# Mutating a nanobody against a winged helix-turn-helix protein

The target is a winged helix-turn-helix domain-containing protein from Burkholderiaceae.

Target sequence: MQVEKQIQEADGSAWTALVRVQGVLYVASYVANRLSVRLGPYKHAPRRPRWAEEHVKRWAEQQIASLPADWICKHRELYE

Starting nanobody, numbered sequentially along the chain: QVQLVESGGGLVQPGGSLRLSCAASGFRIGAYDINWVRQPPGKGLEWVSDIGPNSILKTYADSVEGRFTIIRDNDKKMVYLQMTSLKTEDTAVYYCARGNLDSPYSHDVETLRYEGQGTQVTVSS

In silico complex, binder last:
């Protein structure tokens, strides 16, 4: 699993990451109090390991749990 | 009040360039995919482009890839569509539309949220 990019907006609006698993790109996003993981923008979904999305999701959950408490508070206030 | 207001359309010659603007108000623009969709004369809506939060991911319809660039500026609450190498088939009313948080890669124009009147682009020789 290769993390290619991670962006944490200072105002608490979004956390996003680009993660590659065996050549397949995934997008992890924490926005509006919700984590989502999706494939990159492929015309046709590539062949990929069944476990890959769950591994990206578990990694992203760990990153979100490590975000500063003040960032998490800002995020909640923006979307409540 | 949620608003998306399109502007910047006009008459251009084939091969020309044009930049469309989408001004957002009344919502957290950074939370949403913002889409460009167009309606050619006498035809239905056609998805053009999508930009995700913080510009991390951009997608384009095959017909415009390599010619159009979607740009987001969250500080100014603006999304742009930079169009180059324009063709007569690009003639349409262009709309910006808010995507759903739960529907990544949705090119289904019926599920998008439209709030503006659109802006006319006419490419004519």
């Amino acid at each position: 699993m290769q993390v290619e990019k991670q962006i944490q907006e200072a105002d608490g609006s979004a956390w996003t990451a680009l993660v590659r698993v065996q050549g397949v790109l995934y997008v992890a996003s924490y926005v509006a109090n919700r984590l989502s993981v999706r494939l990159g923008p492929y015309k046709h979904a590539p062949r990929r390991p069944r476990w890959a999305e769950e591994h990206v999701k578990r990694w992203a959950e760990q990153q979100i749990a490590s975000l500063p408490a003040d960032w998490i508070c800002k995020h909640r206030e923006l979307y409540e | 009040q949620v608003q998306l207001v399109e502007s910047g359309g006009g008459l251009v010659q084939p091969g020309g360039s044009l930049r469309l603007s989408c001004a957002a108000s009344g919502f957290r623009i950074g939370a949403y995919d913002i889409n460009w969709v167009r309606q050619p004369p006498g035809k239905g809506l056609e998805w053009v482009s999508d930009i995700g939060p913080n510009s991390i991911l951009k997608t384009y319809a095959d017909s415009v890839e390599g010619r159009f660039t979607i740009i987001r500026d969250n500080d100014k609450k603006m999304v742009y569509l930079q169009m180059t190498s324009l063709k007569t088939e690009d003639t349409a009313v262009y709309y910006c539309a808010r995507g759903n948080l739960d529907s990544p890669y949705s090119h289904d124009v019926e599920t998008l949220r439209y709030e503006g009147q659109g802006t006319q682009v006419t490419v004519s020789s």

All structures and binding effects here are computed predictions, not measurements.

## Arg28Ile, Gly30Lys, Gly52Leu and His107Thr

The Arg28Ile/Gly30Lys/Gly52Leu/His107Thr mutant is predicted to perform far better than the starting design. Ile28 keeps arginine's contact with target Leu78 and adds target Ser13 and Tyr79. The other positions previously made no steady contact. Now Lys30 forms a salt bridge with target Asp11, Leu52 rests against target Val27, and Thr107 meets target Pro41 while hydrogen bonding to the backbone of target Tyr42.

New hydrophobic contact and charge pairing plausibly both help, but the pose also shifts, and no single mutation can take the credit. All four carry forward.

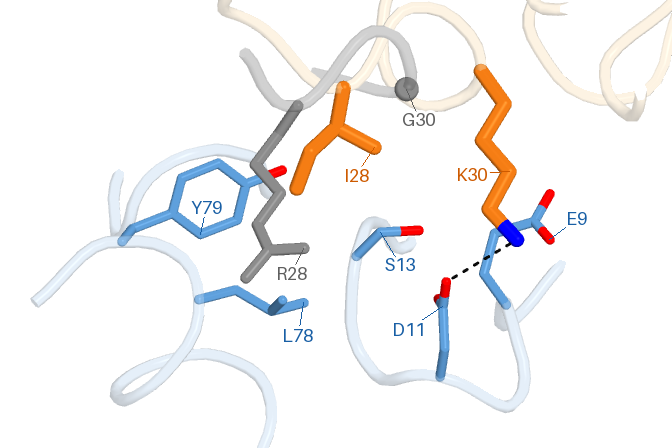
Arg28Ile and Gly30Lys, with old side chains gray, new ones orange, and target Glu9, Asp11, Ser13, Leu78 and Tyr79 blue. These views use one predicted model apiece and draw its polar contacts as dashes; the text counts only contacts that most of the models share.

## Ala31Gln, Ile56Val, Leu57Ile and Asp102Gly

Computed binding for Ala31Gln/Ile56Val/Leu57Ile/Asp102Gly is much weaker than for the best design so far. No reliable pose emerges, so only the old contacts offer clues. Ala31 touched target Val31, Ile56 lay across target Lys5, Ile7, Thr16 and Leu18, and Leu57 met target Leu18 and Pro41. Disturbing that packing could hurt, as could deleting Asp102's salt bridge to target Arg34.

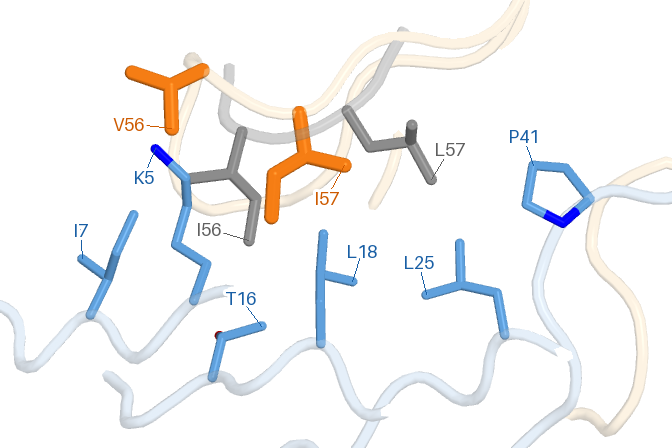
Ile56Val and Leu57Ile beside target Lys5, Ile7, Thr16, Leu18 and Pro41.

## Ala31Gly, Asp50Ser, Pro104Thr and Tyr105Leu

Per the model, Ala31Gly/Asp50Ser/Pro104Thr/Tyr105Leu probably leaves recognition about the same. Thr104 preserves proline's backbone hydrogen bond with target Leu39, and Leu105 still leans on that residue while trading target Ala45 for target Tyr42. Gly31 loosens its hold on target Val31, and position 50 was marginal already. The main interactions seem to survive, but the mutations are not kept.

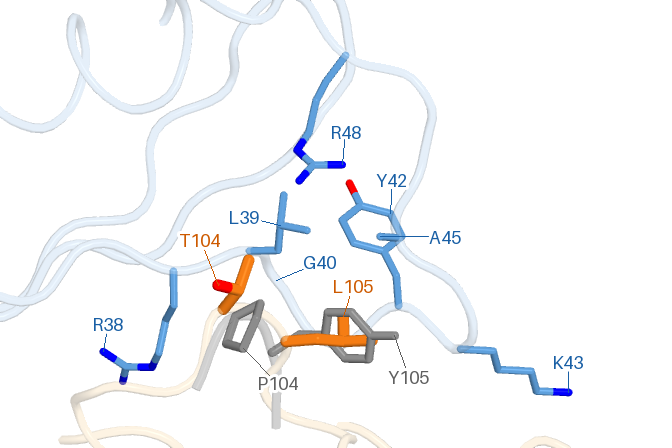
Tyr105Leu and Pro104Thr near target Leu39, Tyr42 and Ala45.

## Ile28Met and Tyr105Asn

Ile28Met with Tyr105Asn makes a far worse predicted binder. Met28 reaches target Leu78 but loses target Ser13 and Tyr79. Asn105 only skims the target from Arg38 to Tyr42, whereas tyrosine packed against target Leu39 and Ala45, and the hydrogen bonds from binder Pro104 and Thr107 disappear. Since leucine was tolerated at 105, a small polar side chain may supply too little hydrophobic surface.

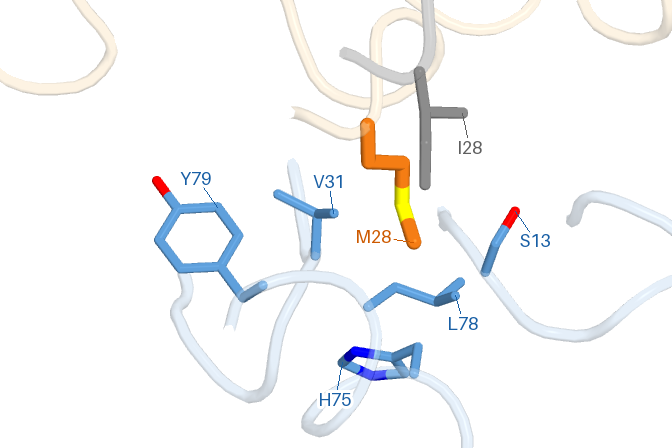
Ile28Met with target Ser13, Leu78 and Tyr79.

## Ile28Ser and Asn54Tyr

The Ile28Ser/Asn54Tyr mutant shows a large loss of predicted affinity. Tyr54 retains contact with target Ile7 and adds a hydrogen bond to target Glu9. Ser28, however, gives up target Leu78 and only brushes target Ser13 and Tyr79, while binder Tyr32 and Thr107 also lose packing. The new bond apparently cannot make up the difference.

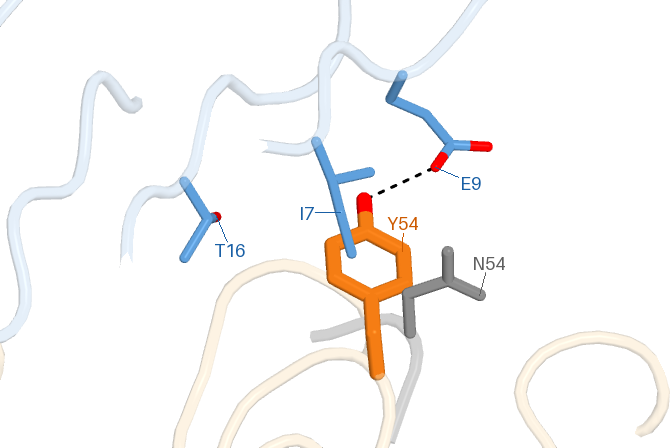
Asn54Tyr alongside target Ile7, Glu9 and Thr16.

## Ser103Ala and Tyr105Phe

In silico, Ser103Ala with Tyr105Phe should raise affinity. Each mutation removes a hydroxyl. Position 103 grazes target Arg38 before and after, Phe105 stays against target Leu39, and neighboring binder Ser106 gains a backbone hydrogen bond with that same leucine. Shedding polar groups may let this loop settle against the target at a lower cost in displaced water. Both mutations join the best design so far.

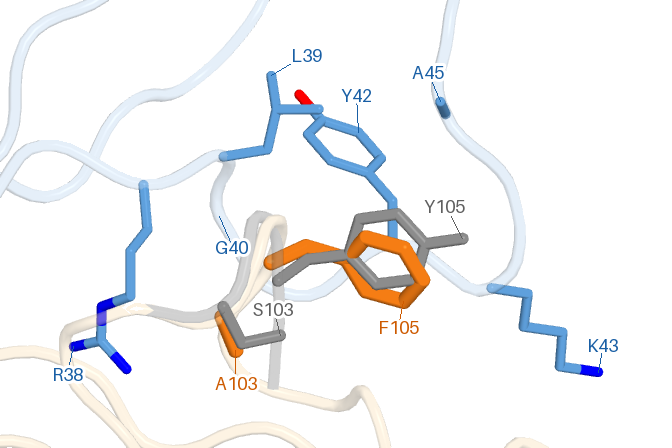
Tyr105Phe and Ser103Ala near target Arg38, Leu39, Tyr42 and Ala45.

## Ser106Thr and Leu112Met

Against the target, Ser106Thr/Leu112Met is predicted to outperform the best design so far. Thr106 keeps the backbone bond with target Leu39 and, with its extra methyl group, now fits against target Val27, Arg38 and Gly40. Position 112 has no steady target contact in either form, so threonine is the likelier contributor, though it is not tested alone. Both carry forward.

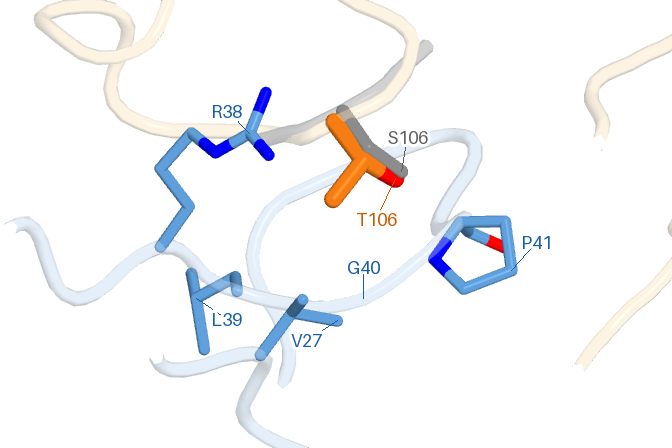
Ser106Thr among target Val27, Arg38, Leu39 and Gly40.

## Ile28Val, Leu52Asn, Pro53Ala and Ile56Tyr

For Ile28Val/Leu52Asn/Pro53Ala/Ile56Tyr, the computation gives much weaker binding. The mutant cannot be placed with confidence. All four original residues made packing contacts, including Leu52 with target Val27 and Pro53 with target Thr16. Polar asparagine may suit that valine poorly, and tyrosine may be too bulky for Ile56's place on the target's strands.

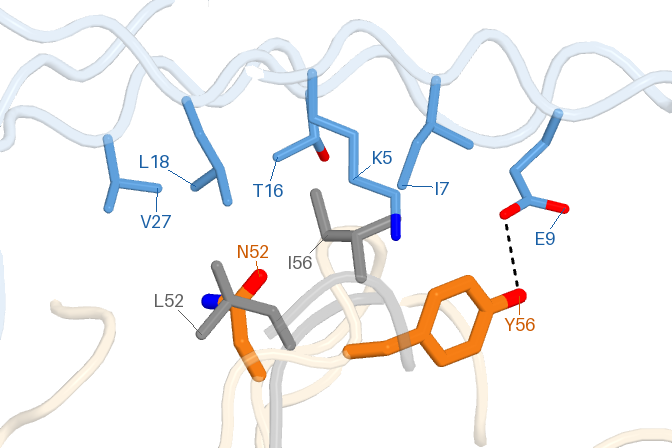
Ile56Tyr and Leu52Asn with target Lys5, Ile7, Thr16, Leu18 and Val27.

## Asp33Leu and Ala103Arg

The model suggests that Asp33Leu with Ala103Arg greatly impairs recognition. Asp33's salt bridge with target Arg38 is gone, and both new side chains make only glancing contact with that arginine. Binder Pro104 also loses its backbone bond to target Leu39. Removing a negative charge while adding a positive one near an arginine is a likely cause.

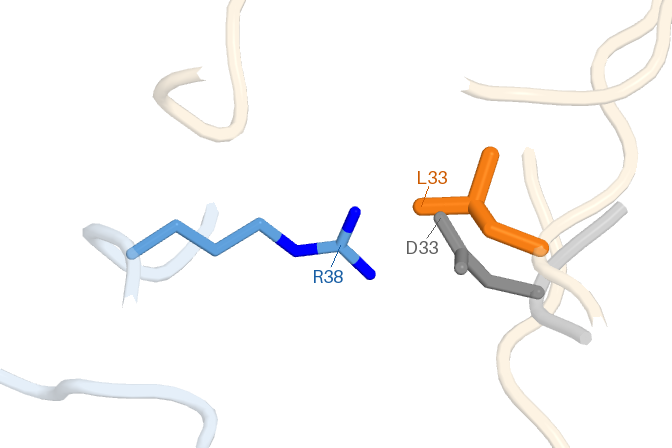
Asp33Leu and target Arg38.

## Ala31Asn and Thr107Leu

Ala31Asn plus Thr107Leu yields a far worse binder in the prediction. Asn31 exchanges alanine's contact with target Ser13 for target Val31 and a hydrogen bond to target Tyr79. Leu107 extends beyond target Pro41 to target Tyr42 and Lys43. Yet binder Ile28, Tyr32 and Thr59 lose contact with target Leu78, Val31 and Pro41, respectively. The larger side chains may be displacing their neighbors.

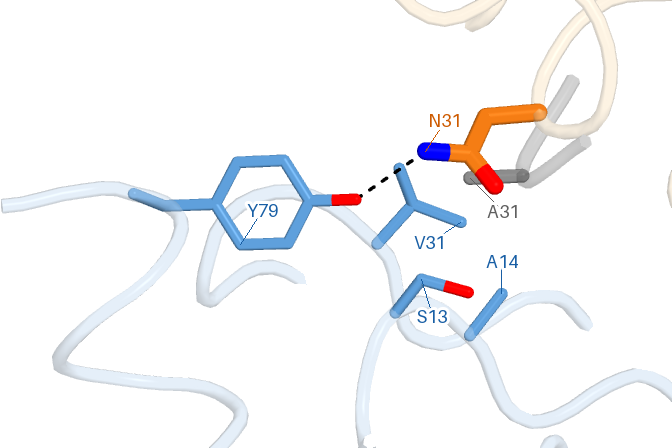
Ala31Asn amid target Ser13, Ala14, Val31 and Tyr79.

## Pro53Asp, Ile56Ser, Gly99Asp and Leu101His

Pro53Asp/Ile56Ser/Gly99Asp/Leu101His leads to a steep drop in predicted affinity. With no trustworthy pose, the new contacts are unknown. Previously, Pro53 and Ile56 covered the strand surface around target Thr16, Leu101 sat against target Val31, and Gly99 scarcely reached target Arg38. Making all of them polar probably strips away useful hydrophobic packing.

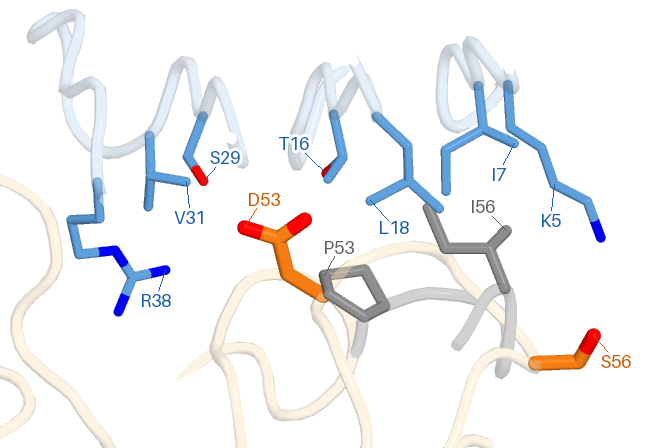
Ile56Ser and Pro53Asp, laid onto the earlier design's pose, with target Lys5, Ile7, Thr16 and Leu18.

## Asn54Gly, Leu101Pro, Glu110Arg and Arg113Val

By computation, Asn54Gly/Leu101Pro/Glu110Arg/Arg113Val should lower affinity sharply. Gly54 has no side chain to lay against target Ile7. Pro101 keeps the backbone hydrogen bond to target Ser36 but loses leucine's packing with target Val31, suggesting that the side chain matters too. Positions 110 and 113 have no steady target contact, although their mutations could act indirectly.

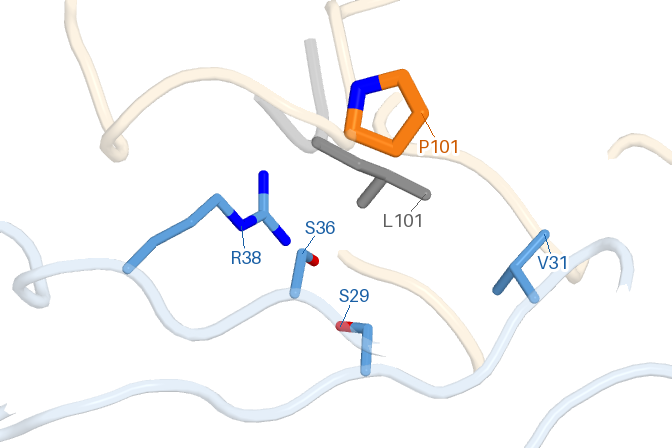
Leu101Pro near target Ser29, Val31, Ser36 and Arg38.

## Ile28Val and Pro104Asp

The Ile28Val/Pro104Asp mutant is expected to fare far worse than the best design so far. Val28 still meets target Leu78 and Tyr79. Asp104 bonds to the backbone of target Leu39 through its side chain, replacing proline's backbone bond. Binder Phe105 gains a backbone bond there but leaves target His44 and Ala45. Losing proline's rigidity is an incomplete explanation, since threonine was tolerated earlier, and these contacts do not clearly account for so large a drop.

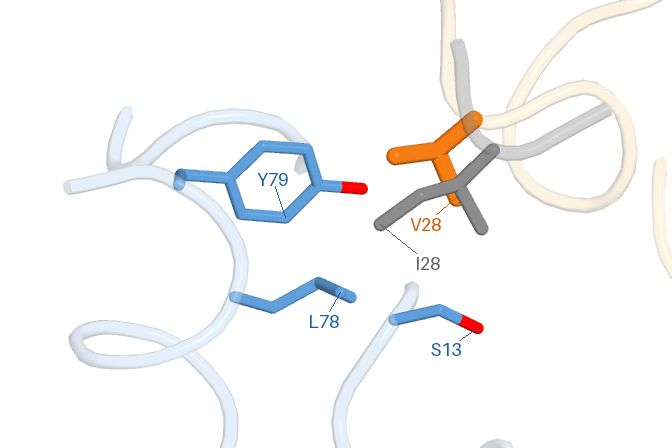
Ile28Val beside target Ser13, Leu78 and Tyr79.

## Pro53Asp and Ala103Thr

Computed binding is much weaker with Pro53Asp and Ala103Thr. Asp53 stays against target Thr16 and adds hydrogen bonds to it and target Ser29, while position 103 remains peripheral. However, binder Asn100 and Pro104 lose their backbone bonds to target Arg38 and Leu39, respectively. Those losses, or the cost of partly burying a charge, may outweigh the gains.

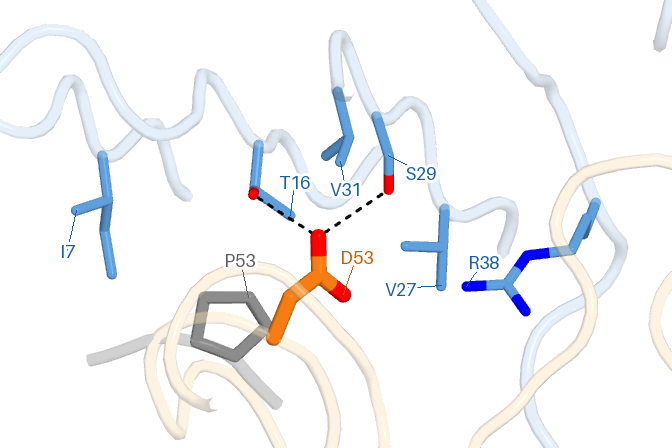
Pro53Asp with target Thr16, Ser29 and Arg38.

## Thr59Leu, Gly99Leu, Asn100Ser and Ala103Lys

According to the model, Thr59Leu/Gly99Leu/Asn100Ser/Ala103Lys probably harms recognition severely. Leu59 keeps threonine's contact with target Pro41, while Leu99 and Lys103 find no firm partner. Ser100 lacks Asn100's backbone bond to target Arg38, and binder Asp102 loses its salt bridge with target Arg34. A poorer fit to both arginines may be responsible.

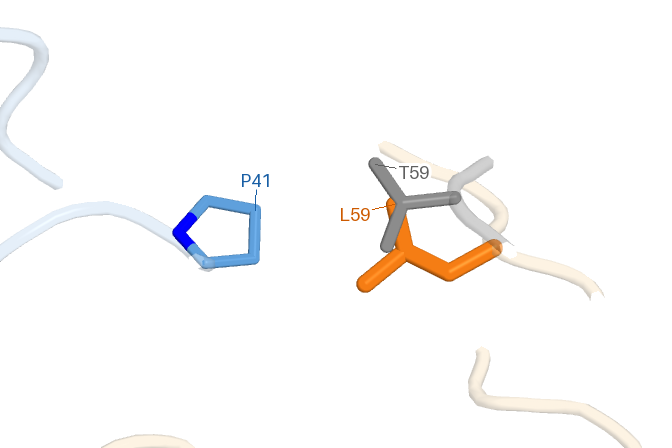
Thr59Leu next to target Pro41.

## Ala31Tyr and Leu101Gln

Ala31Tyr with Leu101Gln is modelled as a much poorer binder. Tyr31 adds a hydrogen bond to target Ser13 and spreads over target Ala14 and Val31, but binder Ile28 comes away from target Leu78 and Tyr79, again suggesting crowding. Gln101 hydrogen bonds to target Arg38 at the expense of leucine's contacts with target Val31 and Ser36.

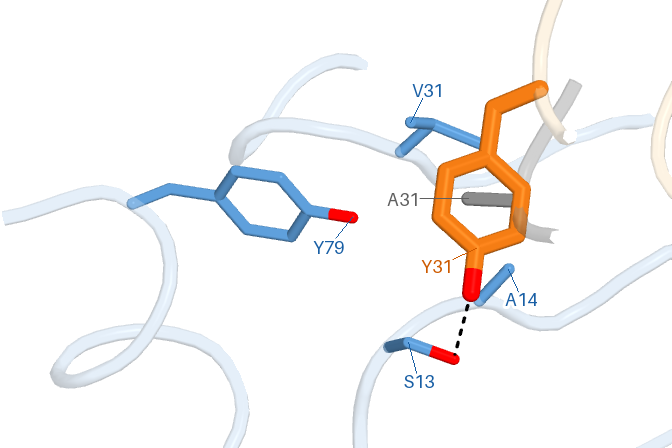
Ala31Tyr among target Ser13, Ala14, Val31 and Tyr79.

## Asn100His, Leu101Asp, Asp102Tyr and Phe105Trp

Asn100His/Leu101Asp/Asp102Tyr/Phe105Trp brings a large predicted affinity loss. His100 retains the backbone bond to target Arg38. Asp101 takes over the salt bridge with target Arg34, which Tyr102 also contacts, but abandons target Val31 and Ser36. Trp105 sits on target Gly40 and Pro41 and bonds to target Tyr42, forgoing phenylalanine's packing with target Leu39, Tyr42, His44 and Ala45. The pose shifts, and the new polar contacts seem a poor substitute for the old fit.

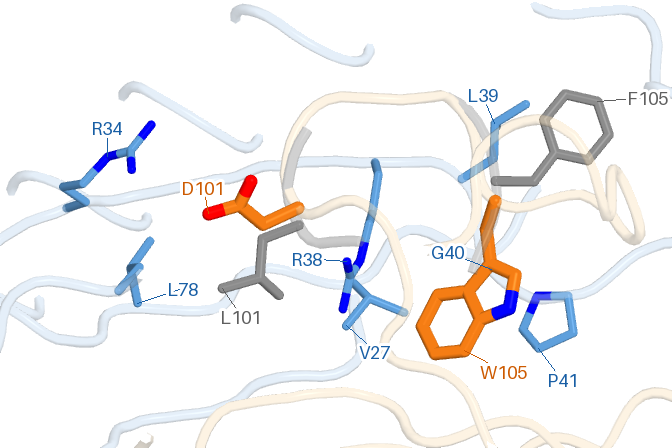
Phe105Trp and Leu101Asp with target Arg34, Leu39, Gly40 and Pro41.

## What this target wants from a binder

The best design overall combines Arg28Ile, Gly30Lys, Gly52Leu, Ser103Ala, Tyr105Phe, Ser106Thr, His107Thr and Leu112Met. It is predicted to bind far better than the start, with a confidently modelled interface.

Final sequence: QVQLVESGGGLVQPGGSLRLSCAASGFIIKAYDINWVRQPPGKGLEWVSDILPNSILKTYADSVEGRFTIIRDNDKKMVYLQMTSLKTEDTAVYYCARGNLDAPFTTDVETMRYEGQGTQVTVSS

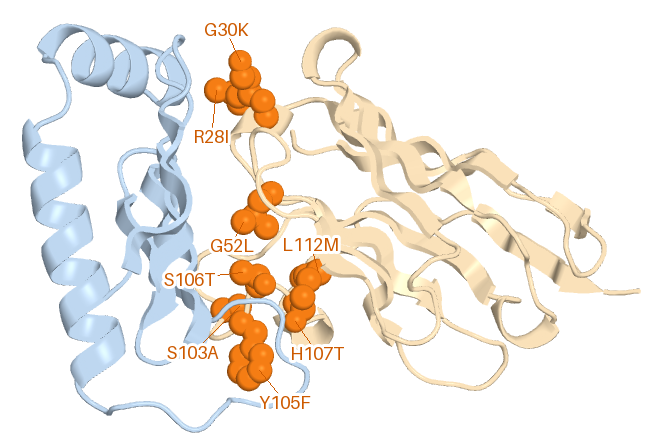
The final complex, with the target pale blue, the binder pale orange, and side chains that differ from the start as orange spheres.

Because mutations always came in groups, the preferences at each position are inferences. The predictions favor nonpolar binder side chains on the target's strands: Leu52 on target Val27, Pro53 on target Thr16, Ile56 and Leu57 around target Leu18, and Leu101 on target Val31. Binder Ile28 similarly suits the target's helical Leu78 and Tyr79.

They also favor complementary charges, with binder Lys30 facing target Glu9 and Asp11, Asp33 facing target Arg38, and Asp102 facing target Arg34. Around target Leu39, the preferred binder loop offers backbone hydrogen bonds from Pro104 and Thr106, a hydrophobic Phe105, and a compact Thr107 against target Pro41.

The predictions disfavor combinations that enlarge binder position 31, make its packing residues polar, or remove the acidic partners of the target's arginines. Extra hydrogen bonds repeatedly fail to rescue mutants that give up established packing or backbone contacts.